Variants of a nanobody against a Serratia fimbrial protein

The target is a fimbrial protein from Serratia, and the sequence below may be only one domain of it. Fimbriae are hair-like fibres on the bacterial surface, many of which help bacteria to attach.

Target sequence: MTPTSTTSCTINGGRQMNVDFGPITQDNFTTTVNSAMIKQSQHIDYHCEGSNASQDIAVRLVGNASGFSSEAIKTSNENIGIAMVYKGKIVKPNEMFNSKIVNGIGSDTLIFVPIKRAFL

The site combines greasy, polar and charged features. Met37, Ile38 and Lys39 lie in a loop, next to a helical stretch that includes Val33, Asn34 and Ser35. Val85, Thr109, Ile111 and Val113 come from strands, while Gly88 and Ile90 lie in a loop. Asn28 sits at another part of the site, and Lys39 brings a positive charge.

The binder is a nanobody, a single antibody domain that reaches its target mainly through three loops, CDR1 to CDR3. Its residues are numbered sequentially along the chain.

Starting nanobody: QVQLQESGGGLVQAGGSLRLSCAASGTTSSINVMGWYRQAPGKERELVAGIRSDGSTLYADSVKSRFTISRDNAKNTVYLQMNSLKPEDTAVYYCAADRSVYSPLDYWGQGTQVTVSS

In silico complex, binder last:
Amino acid sequence: MTPTSTTSCTINGGRQMNVDFGPITQDNFTTTVNSAMIKQSQHIDYHCEGSNASQDIAVRLVGNASGFSSEAIKTSNENIGIAMVYKGKIVKPNEMFNSKIVNGIGSDTLIFVPIKRAFL
Amino acid sequence: QVQLQESGGGLVQAGGSLRLSCAASGTTSSINVMGWYRQAPGKERELVAGIRSDGSTLYADSVKSRFTISRDNAKNTVYLQMNSLKPEDTAVYYCAADRSVYSPLDYWGQGTQVTVSS
């Protein structure tokens, strides 16, 4: 095997992550991330094939931006988007963040923030 | 390094009122949002009300118009005035504080029991 800079990794064992904000209606969502009072923290685990060494990895947030904010992933409700925050910074749809694994194992905490379309 | 202490819980008849208090101590200058959550036995914890440092508030739909959250910023204390209490409001009420939407860390109180009898 010649190119080893790309590590084969699985996030959360390949399981889909579900973020539940509880019994909160969109009336309580804000239009910007920095004003939000509702968020959910989620723990993720990486399992990667590789050496026992410390390794940098890039993790991409895959998804379509909402029609009203470049900072948020679109949802089935066109008036609601979900922003993701990593280590104090918004990770926009299709942007990456850098993390680290040791012995093929790593983890991160992600923050998900629902935002709503501003009135029209 | 924030500590939260709740008070004001207890037993009350349906239709009655209670006022909960939550005092924050420690490195309180970093607190942005304070609020109340509740958890009934066998159920997940749910947001009841929150207040941001600029005075903005939110309420769960089930308590809107009956509960009022307020904040004394000088004392880093929030209050939850609970009026027209119903048996379904019975739960352990937890105070919570949050420094930033960009941070995963939250601070939680020990909880105070509210019991509403019919």
């Amino acid at each position: 095997m010649t190119p080893t800079s790309t590590t084969s990794c699985t996030i959360n064992g390949g399981r889909q992550m579900n973020v539940d904000f509880g019994p909160i209606t969109q009336d309580n969502f804000t239009t910007t991330v920095n004003s939000a009072m509702i968020k959910q923290s989620q723990h993720i685990d990486y399992h990667c094939e590789g050496s026992n060494a410390s390794q940098d990895i890039a993790v991409r947030l895959v998804g379509n931006a909402s029609g009203f904010s470049s900072e948020a992933i679109k949802t089935s409700n066109e008036n609601i988007g979900i922003a993701m925050v990593y280590k104090g910074k918004i990770v926009k749809p299709n942007e990456m963040f850098n993390s680290k694994i040791v012995n093929g194992i790593g983890s991160d905490t992600l923050i998900f923030v629902p935002i709503k379309r501003a009135f029209l | 390094q924030v500590q939260l202490q709740e008070s004001g819980g207890g037993l009350v008849q349906a239709g009655g009122s209670l006022r909960l208090s939550c005092a924050a101590s420690g490195t309180t200058s970093s607190i942005n949002v304070m609020g109340w959550y509740r958890q009934a036995p066998g159920k997940e914890r749910e947001l009841v009300a929150g207040i941001r440092s600029d005075g903005s508030t939110l309420y769960a739909d089930s308590v809107k118009s009956r509960f009022t959250i307020s904040r004394d910023n000088a004392k880093n204390t929030v209050y939850l005035q609970m009026n027209s209490l119903k048996p379904e409001d019975t739960a352990v009420y937890y105070c919570a504080a949050d420094r930033s939407v960009y941070s995963p860390l939250d601070y939680w109180g020990q909880g105070t029991q509210v019991t509403v009898s019919s």

In this starting design, CDR2 covers Met37 and Asn28, and CDR3 runs along Lys39 and the strands. Val33 of CDR1 also touches Met37, and the framework residues Glu46, Leu47 and Asp61 reach the target's Pro23, Ile24 and Thr25. Every structure and every outcome described here is computed, not measured, so each statement about binding is a prediction. Each variant is compared with the template, the best design so far, which at first is the starting design.

The first variant carries three CDR3 mutations, Ser100Asn, Tyr102Asn and Ser103Tyr. In the template, the backbones of Ser100 and Ser103 hydrogen-bond to Lys39 of the target, and Tyr102 lies against Val33, Asn34, Val85, Gly88 and Ile90. The variant is far inferior by the score, and the template stands. Its modelled pose is too uncertain for new contacts to be read. A likely factor is the loss of the aromatic ring at 102, though the three mutations cannot be separated.

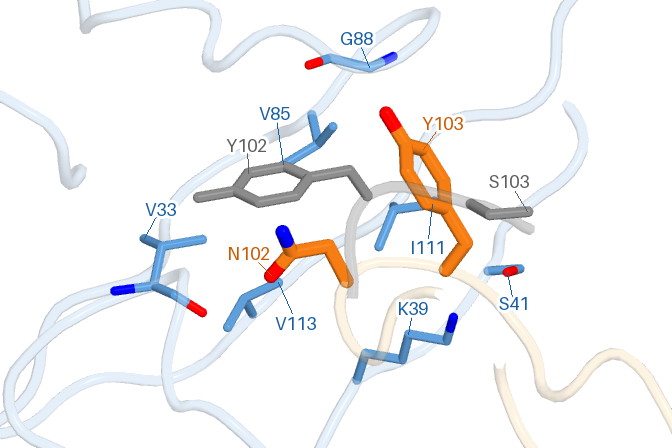
Close-up of Tyr102Asn and Ser103Tyr, laid onto the earlier design's pose, with the old side chains gray, the new ones orange and the target's Val33, Lys39, Ser41, Val85, Gly88, Ile111 and Val113 blue. These views use one predicted model apiece and draw its polar contacts as dashes; the text counts only contacts that most of the models share.

The next variant joins Gly50Val and Arg52Val, both in CDR2. Gly50 makes only marginal contact with the target's Met37, whereas Arg52 rests against Ser35 and Met37. This variant also underperforms the template by a wide margin in silico, and the template is kept. No reliable contacts can be given for either valine. Valine is shorter than arginine and uncharged, which may cost contact at 52, but the part played by Gly50Val is unknown.

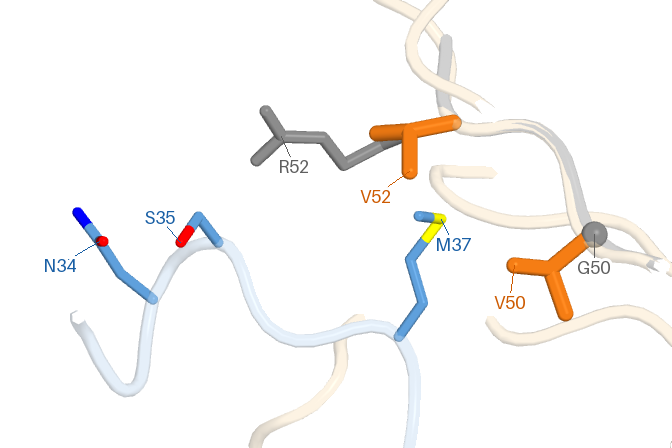
Close-up of Arg52Val and Gly50Val, laid onto the earlier design's pose, with the target's Asn34, Ser35 and Met37.

Ser103Ala is a single mutation in CDR3, at a residue whose backbone hydrogen-bonds to Lys39. The variant scores level with the template, which is retained. Ala103 keeps the backbone bond, while the neighbouring Val101 no longer rests against Lys39. The serine hydroxyl probably contributes little here, since the bond does not depend on the side chain.

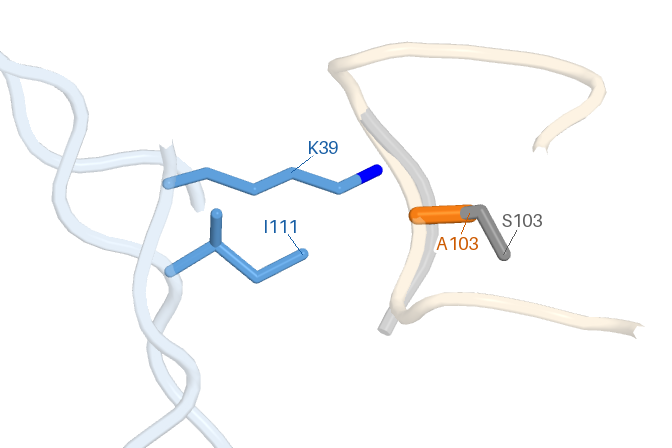
Close-up of Ser103Ala, with the target's Lys39 and Ile111.

Another triple variant combines Tyr59Ser in CDR2 with Val101Ile and Asp106His in CDR3. The backbone of Tyr59 hydrogen-bonds to Asn28, Val101 nestles against Val33, Asn34, Lys39 and Val113, and Asp106 forms a salt bridge with Lys39. The variant is inferior by the score, so the template is unchanged. The new contacts are unresolved. Losing a negative charge opposite Lys39 could contribute, but the contacts do not show which mutation matters.

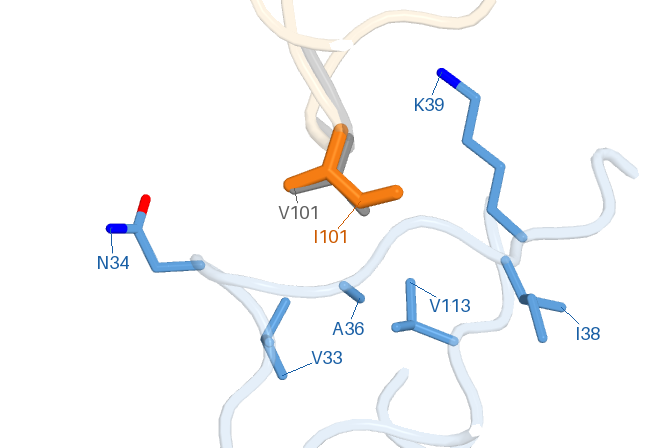
Close-up of Val101Ile, with the target's Val33, Asn34, Ala36, Ile38, Lys39 and Val113.

Tyr102Leu and Ser103Asp are neighbours in CDR3. Tyr102 covers the target's Val33, Asn34, Val85, Gly88 and Ile90, and Ser103 offers its backbone to Lys39. Together the mutations underperform the template in silico, and neither is carried forward. The model gives no dependable view of the new side chains. Leucine is greasy but has no aromatic ring, a plausible weakness at 102; what the aspartate does cannot be told from this pair.

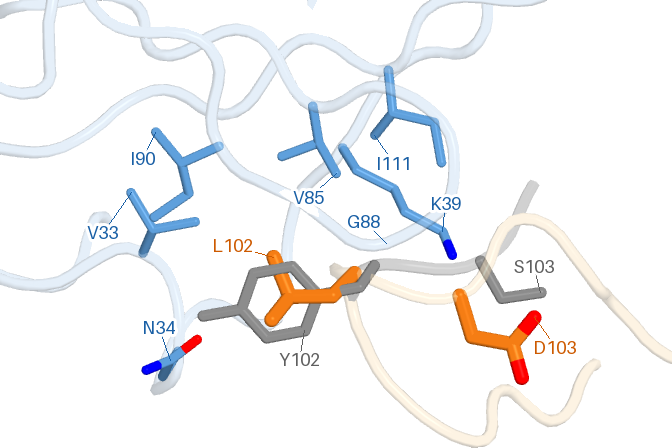
Close-up of Tyr102Leu and Ser103Asp, with the target's Val33, Asn34, Lys39, Val85, Gly88, Ile90 and Ile111.

Tyr59Phe removes only a hydroxyl group from CDR2. In the template, Tyr59 meets the target through a backbone hydrogen bond to Asn28. The variant is equivalent to the template by the score, and the template stays in place. Phe59 has only slight contact with Asn28, and the hydrogen bond is no longer seen. This suggests that neither the hydroxyl nor that bond carries much of the predicted binding.

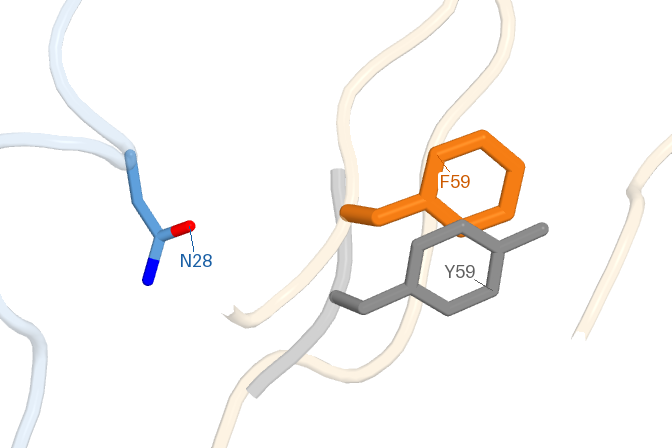
Close-up of Tyr59Phe, with the target's Asn28.

Gly50Leu in CDR2 is then tried together with Asp98Gly and Ser100Thr in CDR3. Gly50 grazes Met37, Asp98 forms a salt bridge with Lys39, and the backbone of Ser100 hydrogen-bonds to the same lysine. The variant falls far below the template by the score, and all three mutations are dropped. The contacts cannot be assigned with confidence. Glycine has no charged side chain to face Lys39, so Asp98Gly may be harmful, but this combination does not prove it.

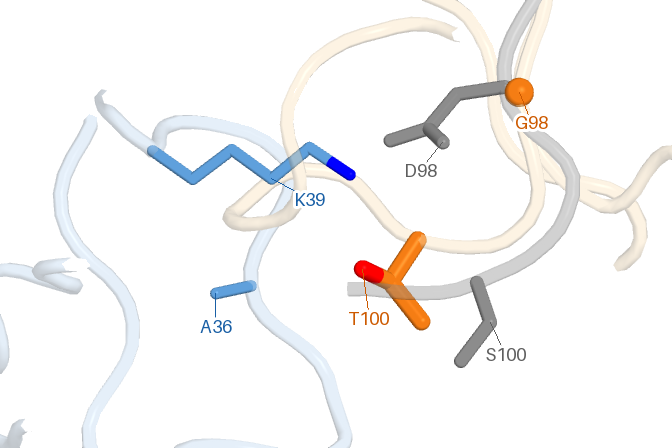
Close-up of Ser100Thr and Asp98Gly, laid onto the earlier design's pose, with the target's Ala36 and Lys39.

A further variant has Gly50Ile and Ser56Arg in CDR2 and Ser100Phe in CDR3. Gly50 and Ser56 both lie at the margin of Met37, and Ser100 makes its backbone bond to Lys39. It is inferior to the template by the score, and the template remains. The predicted pose is not firm enough to show what the new residues touch. Phenylalanine is much bulkier than serine and might disturb the loop, yet the contacts leave the cause open.

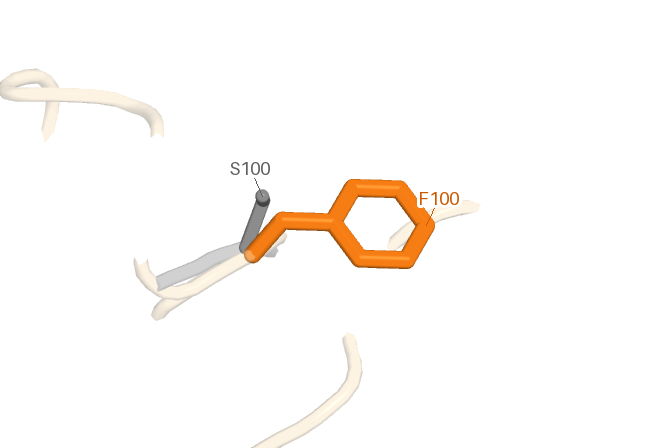
Close-up of Ser100Phe, where no target residue is close enough to be drawn.

Asp98Glu and Pro104Thr both fall in CDR3. Asp98 pairs its charge with Lys39, and Pro104 lies against Thr109 and Ile111. The variant underperforms in silico, so the template keeps both original residues. The new contacts are not reliably modelled. Glutamate has the same charge as aspartate but a longer side chain, and threonine is more polar than proline; either change could matter, and the pair does not say which.

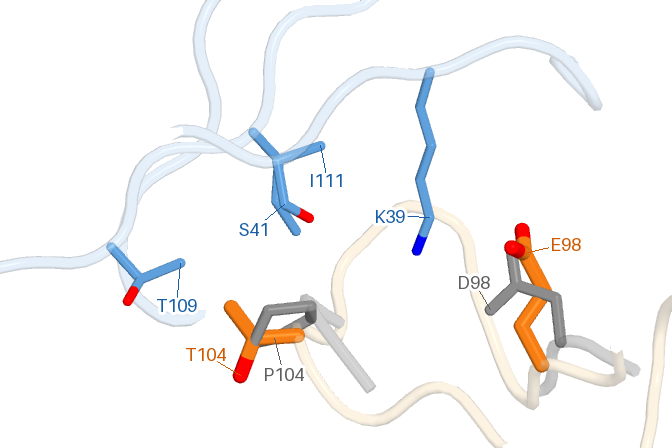
Close-up of Pro104Thr and Asp98Glu, with the target's Lys39, Ser41, Thr109 and Ile111.

Leu58Ile in CDR2 is paired with Tyr102Thr in CDR3. Leu58 rests against Asn28, Met37 and Ile38, while Tyr102 spans Val33, Asn34, Val85, Gly88 and Ile90. By the score the variant is inferior, and the template carries on unaltered. Its contacts remain unclear. Threonine is far smaller than tyrosine and has no ring, which may leave the greasy surface less covered, whereas Leu58Ile is a mild change of shape.

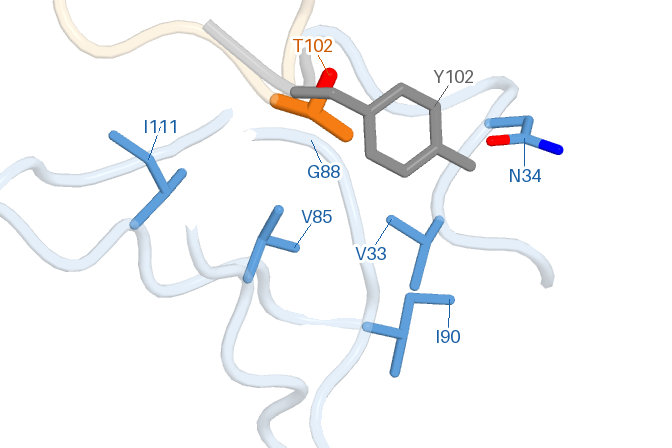
Close-up of Tyr102Thr, with the target's Val33, Asn34, Val85, Gly88, Ile90 and Ile111.

Tyr102Leu now appears alone, replacing the CDR3 tyrosine that touches Val33, Asn34, Val85, Gly88 and Ile90. The variant is inferior to the template by the score, and Tyr102 is kept. Although the new contacts are uncertain, the outcome belongs to this one mutation. Greasiness alone does not seem to be enough at 102, and the larger aromatic side chain of tyrosine probably suits this surface better.

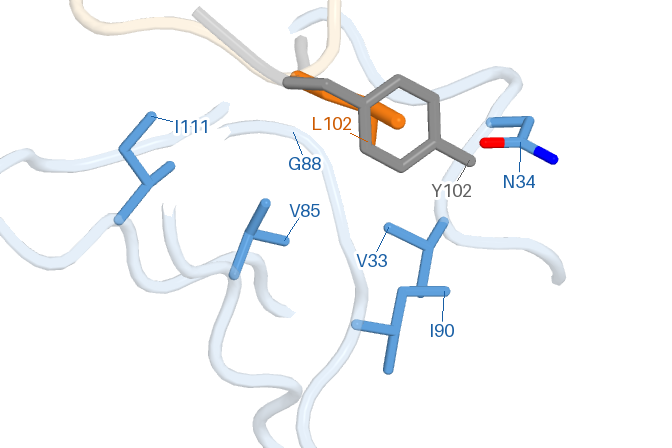
Close-up of Tyr102Leu, with the target's Val33, Asn34, Val85, Gly88, Ile90 and Ile111.

Three CDR2 mutations come next: Gly50Leu, Ser56Arg and Leu58Ile. Gly50 and Ser56 have little contact with Met37, and Leu58 already covers Asn28, Met37 and Ile38. The variant outperforms the template in silico and becomes the new template, with all three mutations carried forward. Leu50 and Arg56 now lie against Met37, and Ile58 keeps the contacts of Leu58. Arg52 loses its contact with Ser35, and Asp61 its contact with Thr25. Fuller cover of the greasy Met37 is a likely reason, though the gain belongs to the set.

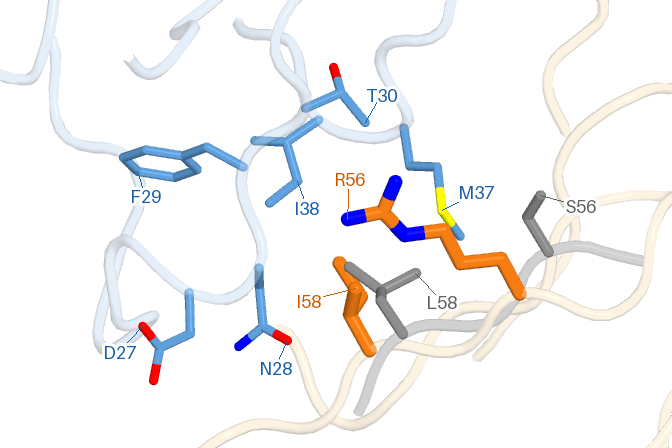
Close-up of Leu58Ile and Ser56Arg, with the target's Asp27, Asn28, Phe29, Thr30, Met37 and Ile38.

From this new template, Tyr59Ser in CDR2 is combined with Tyr102Ser in CDR3. Tyr59 has only a faint contact with Asn28. Tyr102 touches Val33, Asn34, Val85, Gly88 and Ile90, and its side chain hydrogen-bonds to the backbone of Asn34. The variant is far inferior by the score, and both tyrosines stay. Ser102 reaches only Gly88, Ser59 is as marginal as Tyr59, and Asp98 gains contact with Lys39. The small serine at 102 probably leaves too much surface uncovered, although the mutations are not separated.

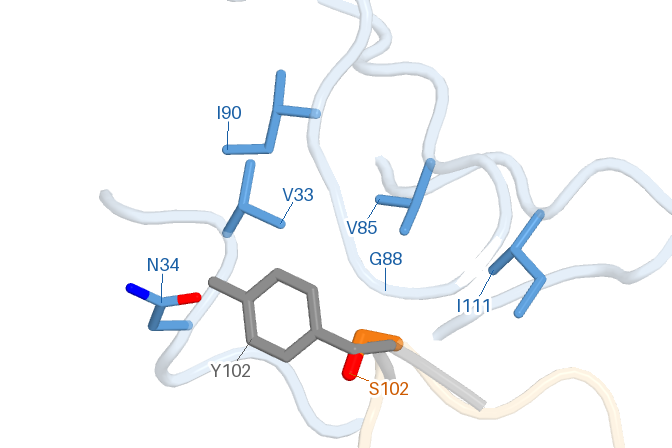
Close-up of Tyr102Ser, with the target's Val33, Asn34, Val85, Gly88, Ile90 and Ile111.

Arg56His in CDR2 is joined with Ser103Asp in CDR3. Arg56 lies against Met37, and the backbone of Ser103 hydrogen-bonds to Lys39. The variant is superior by the score and becomes the template, with His56 and Asp103 carried forward. His56 still covers Met37, and Asp103 keeps the backbone bond. Asp98 now also touches Lys39, while Tyr102 loses its side-chain bond to Asn34. An extra negative charge near Lys39 may help, but the two mutations share the credit.

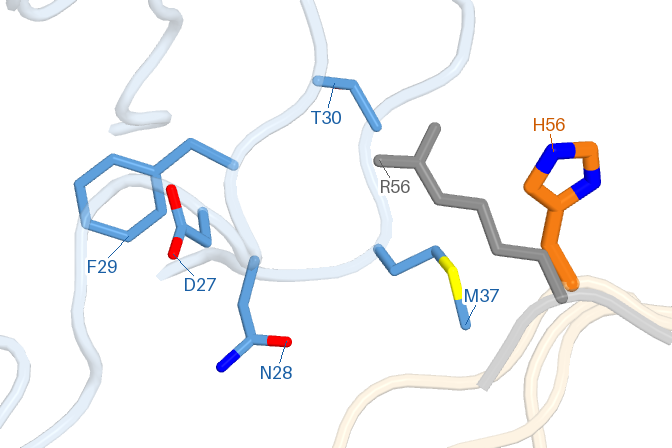
Close-up of Arg56His, with the target's Asp27, Asn28, Phe29, Thr30 and Met37.

The next triple variant contains Ile51Arg and Tyr59Gln in CDR2 and Tyr102Leu in CDR3. Ile51 has slight contact with Met37, Tyr59 gives a backbone bond to Asn28, and Tyr102 covers Val33, Asn34, Val85, Gly88 and Ile90. The variant underperforms the template by a large margin in silico, and nothing is carried over. Arg51 and Gln59 reproduce the earlier contacts, but Leu102 touches only Val85 and Gly88. That smaller contact area is a probable cause, though a burden from Arg51 or Gln59 is not excluded.

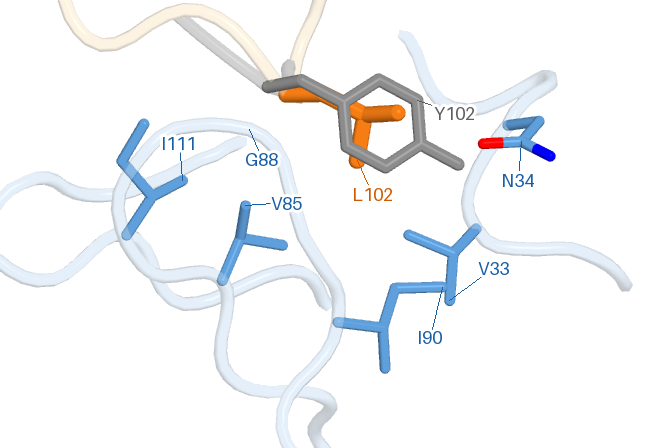
Close-up of Tyr102Leu, with the target's Val33, Asn34, Val85, Gly88, Ile90 and Ile111.

Ile51Val and Arg52Val are adjacent in CDR2. Ile51 only skims Met37, while Arg52 lies against it and hydrogen-bonds through its side chain to the backbone of Ser35. The variant is far inferior by the score, and the template is unaffected. The positions of the new valines are not dependable. Valine cannot form the side-chain hydrogen bond that Arg52 makes, a likely loss, but the effect of Ile51Val is not isolated.

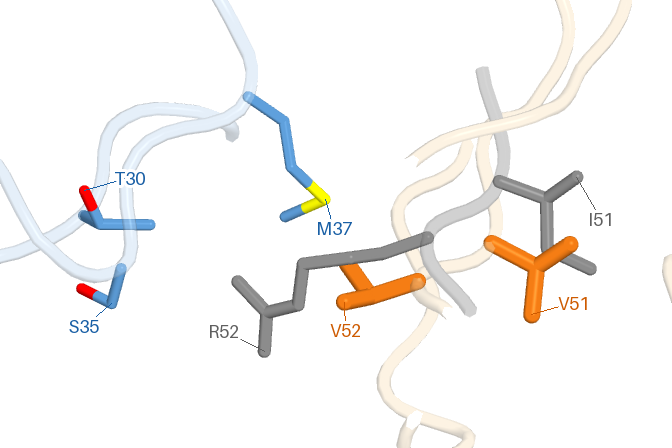
Close-up of Arg52Val and Ile51Val, with the target's Thr30, Ser35 and Met37.

Tyr59His returns to the CDR2 residue whose backbone bonds to Asn28. The variant neither gains nor loses appreciably by the score, and the template holds. His59 retains the backbone bond. The side chain itself seems to matter little here, in line with the result for Tyr59Phe.

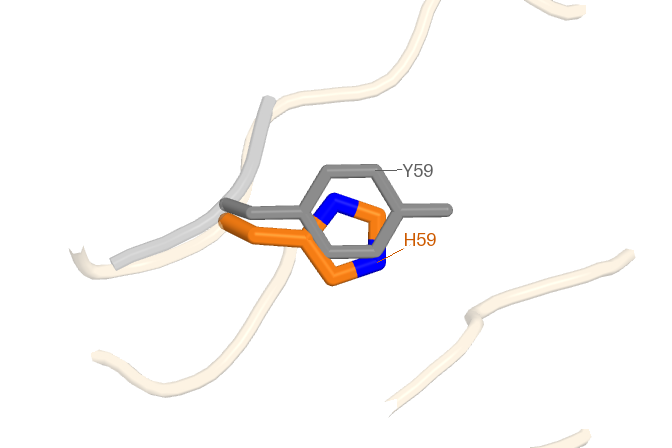
Close-up of Tyr59His, where no target residue is close enough to be drawn.

Asp106Ile is a single mutation near the end of CDR3, at a residue that forms a salt bridge with Lys39. The variant outperforms the template in silico and replaces it, with Ile106 carried forward. Ile106 rests against Lys39, and the backbone of Pro104 gains a hydrogen bond to Ser41. Contacts from Asp98 to Lys39, Val101 to Ala36 and Tyr102 to Ile90 are reduced, but the Asp98 salt bridge remains. With that charge pair still in place, a greasy side chain at 106 may be worth more than a second acid.

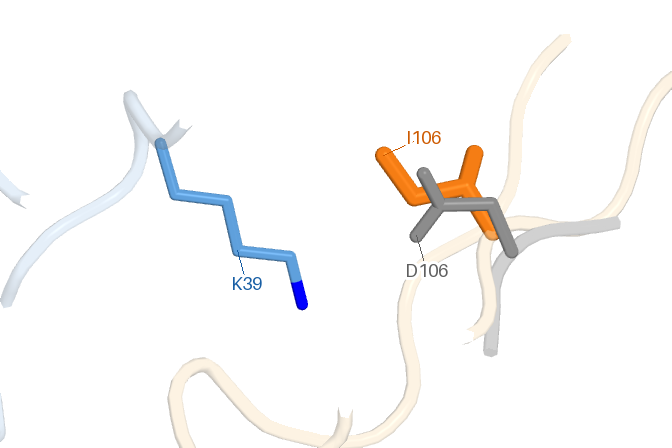
Close-up of Asp106Ile, with the target's Lys39.

The best design overall is this Asp106Ile variant, which is far superior to the starting design by the score. It differs from the start by Gly50Leu, Ser56His, Leu58Ile, Ser103Asp and Asp106Ile, and its interface is modelled with confidence.

Best nanobody: QVQLQESGGGLVQAGGSLRLSCAASGTTSSINVMGWYRQAPGKERELVALIRSDGHTIYADSVKSRFTISRDNAKNTVYLQMNSLKPEDTAVYYCAADRSVYDPLIYWGQGTQVTVSS

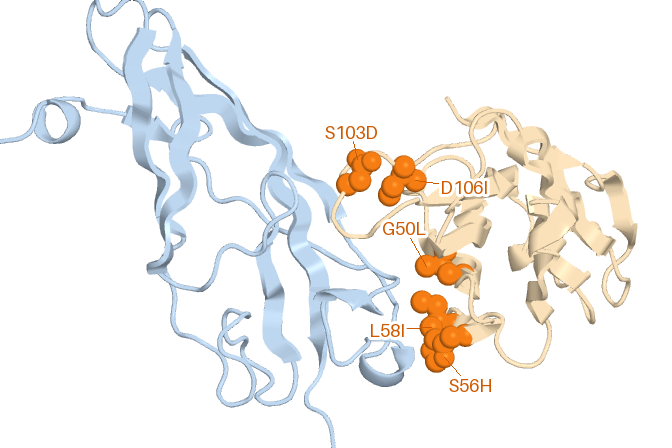
The whole complex of the best design, with the target pale blue, the binder pale orange and the side chains that differ from the start shown as orange spheres.

The predictions favor a binder that covers two greasy areas and answers the charge between them. At 102 they favor tyrosine: leucine alone is inferior, and asparagine, threonine and serine appear only in combinations that fall behind. Around Met37 they favor Leu50, His56 and Ile58 in CDR2, with Arg52 kept beside them. Both variants with Arg52Val are far inferior, although each holds a second mutation. Leu50 also appears in one poor combination, so its benefit may depend on its partners.

Near Lys39, the predictions favor keeping Asp98, since glycine and glutamate occur only in inferior combinations. Asp103 is compatible with the best design, but it does not visibly rescue Tyr102Leu, and alanine there is neutral. A greasy isoleucine is favored at 106, the clearest single gain. Ser100, Val101 and Pro104 are best left alone for now, because every variant that changes them is inferior, always alongside other mutations. Position 59 is tolerant, with phenylalanine and histidine both neutral. What the predictions advise against is shrinking Tyr102, and, with less certainty, giving up Arg52 or the charge of Asp98.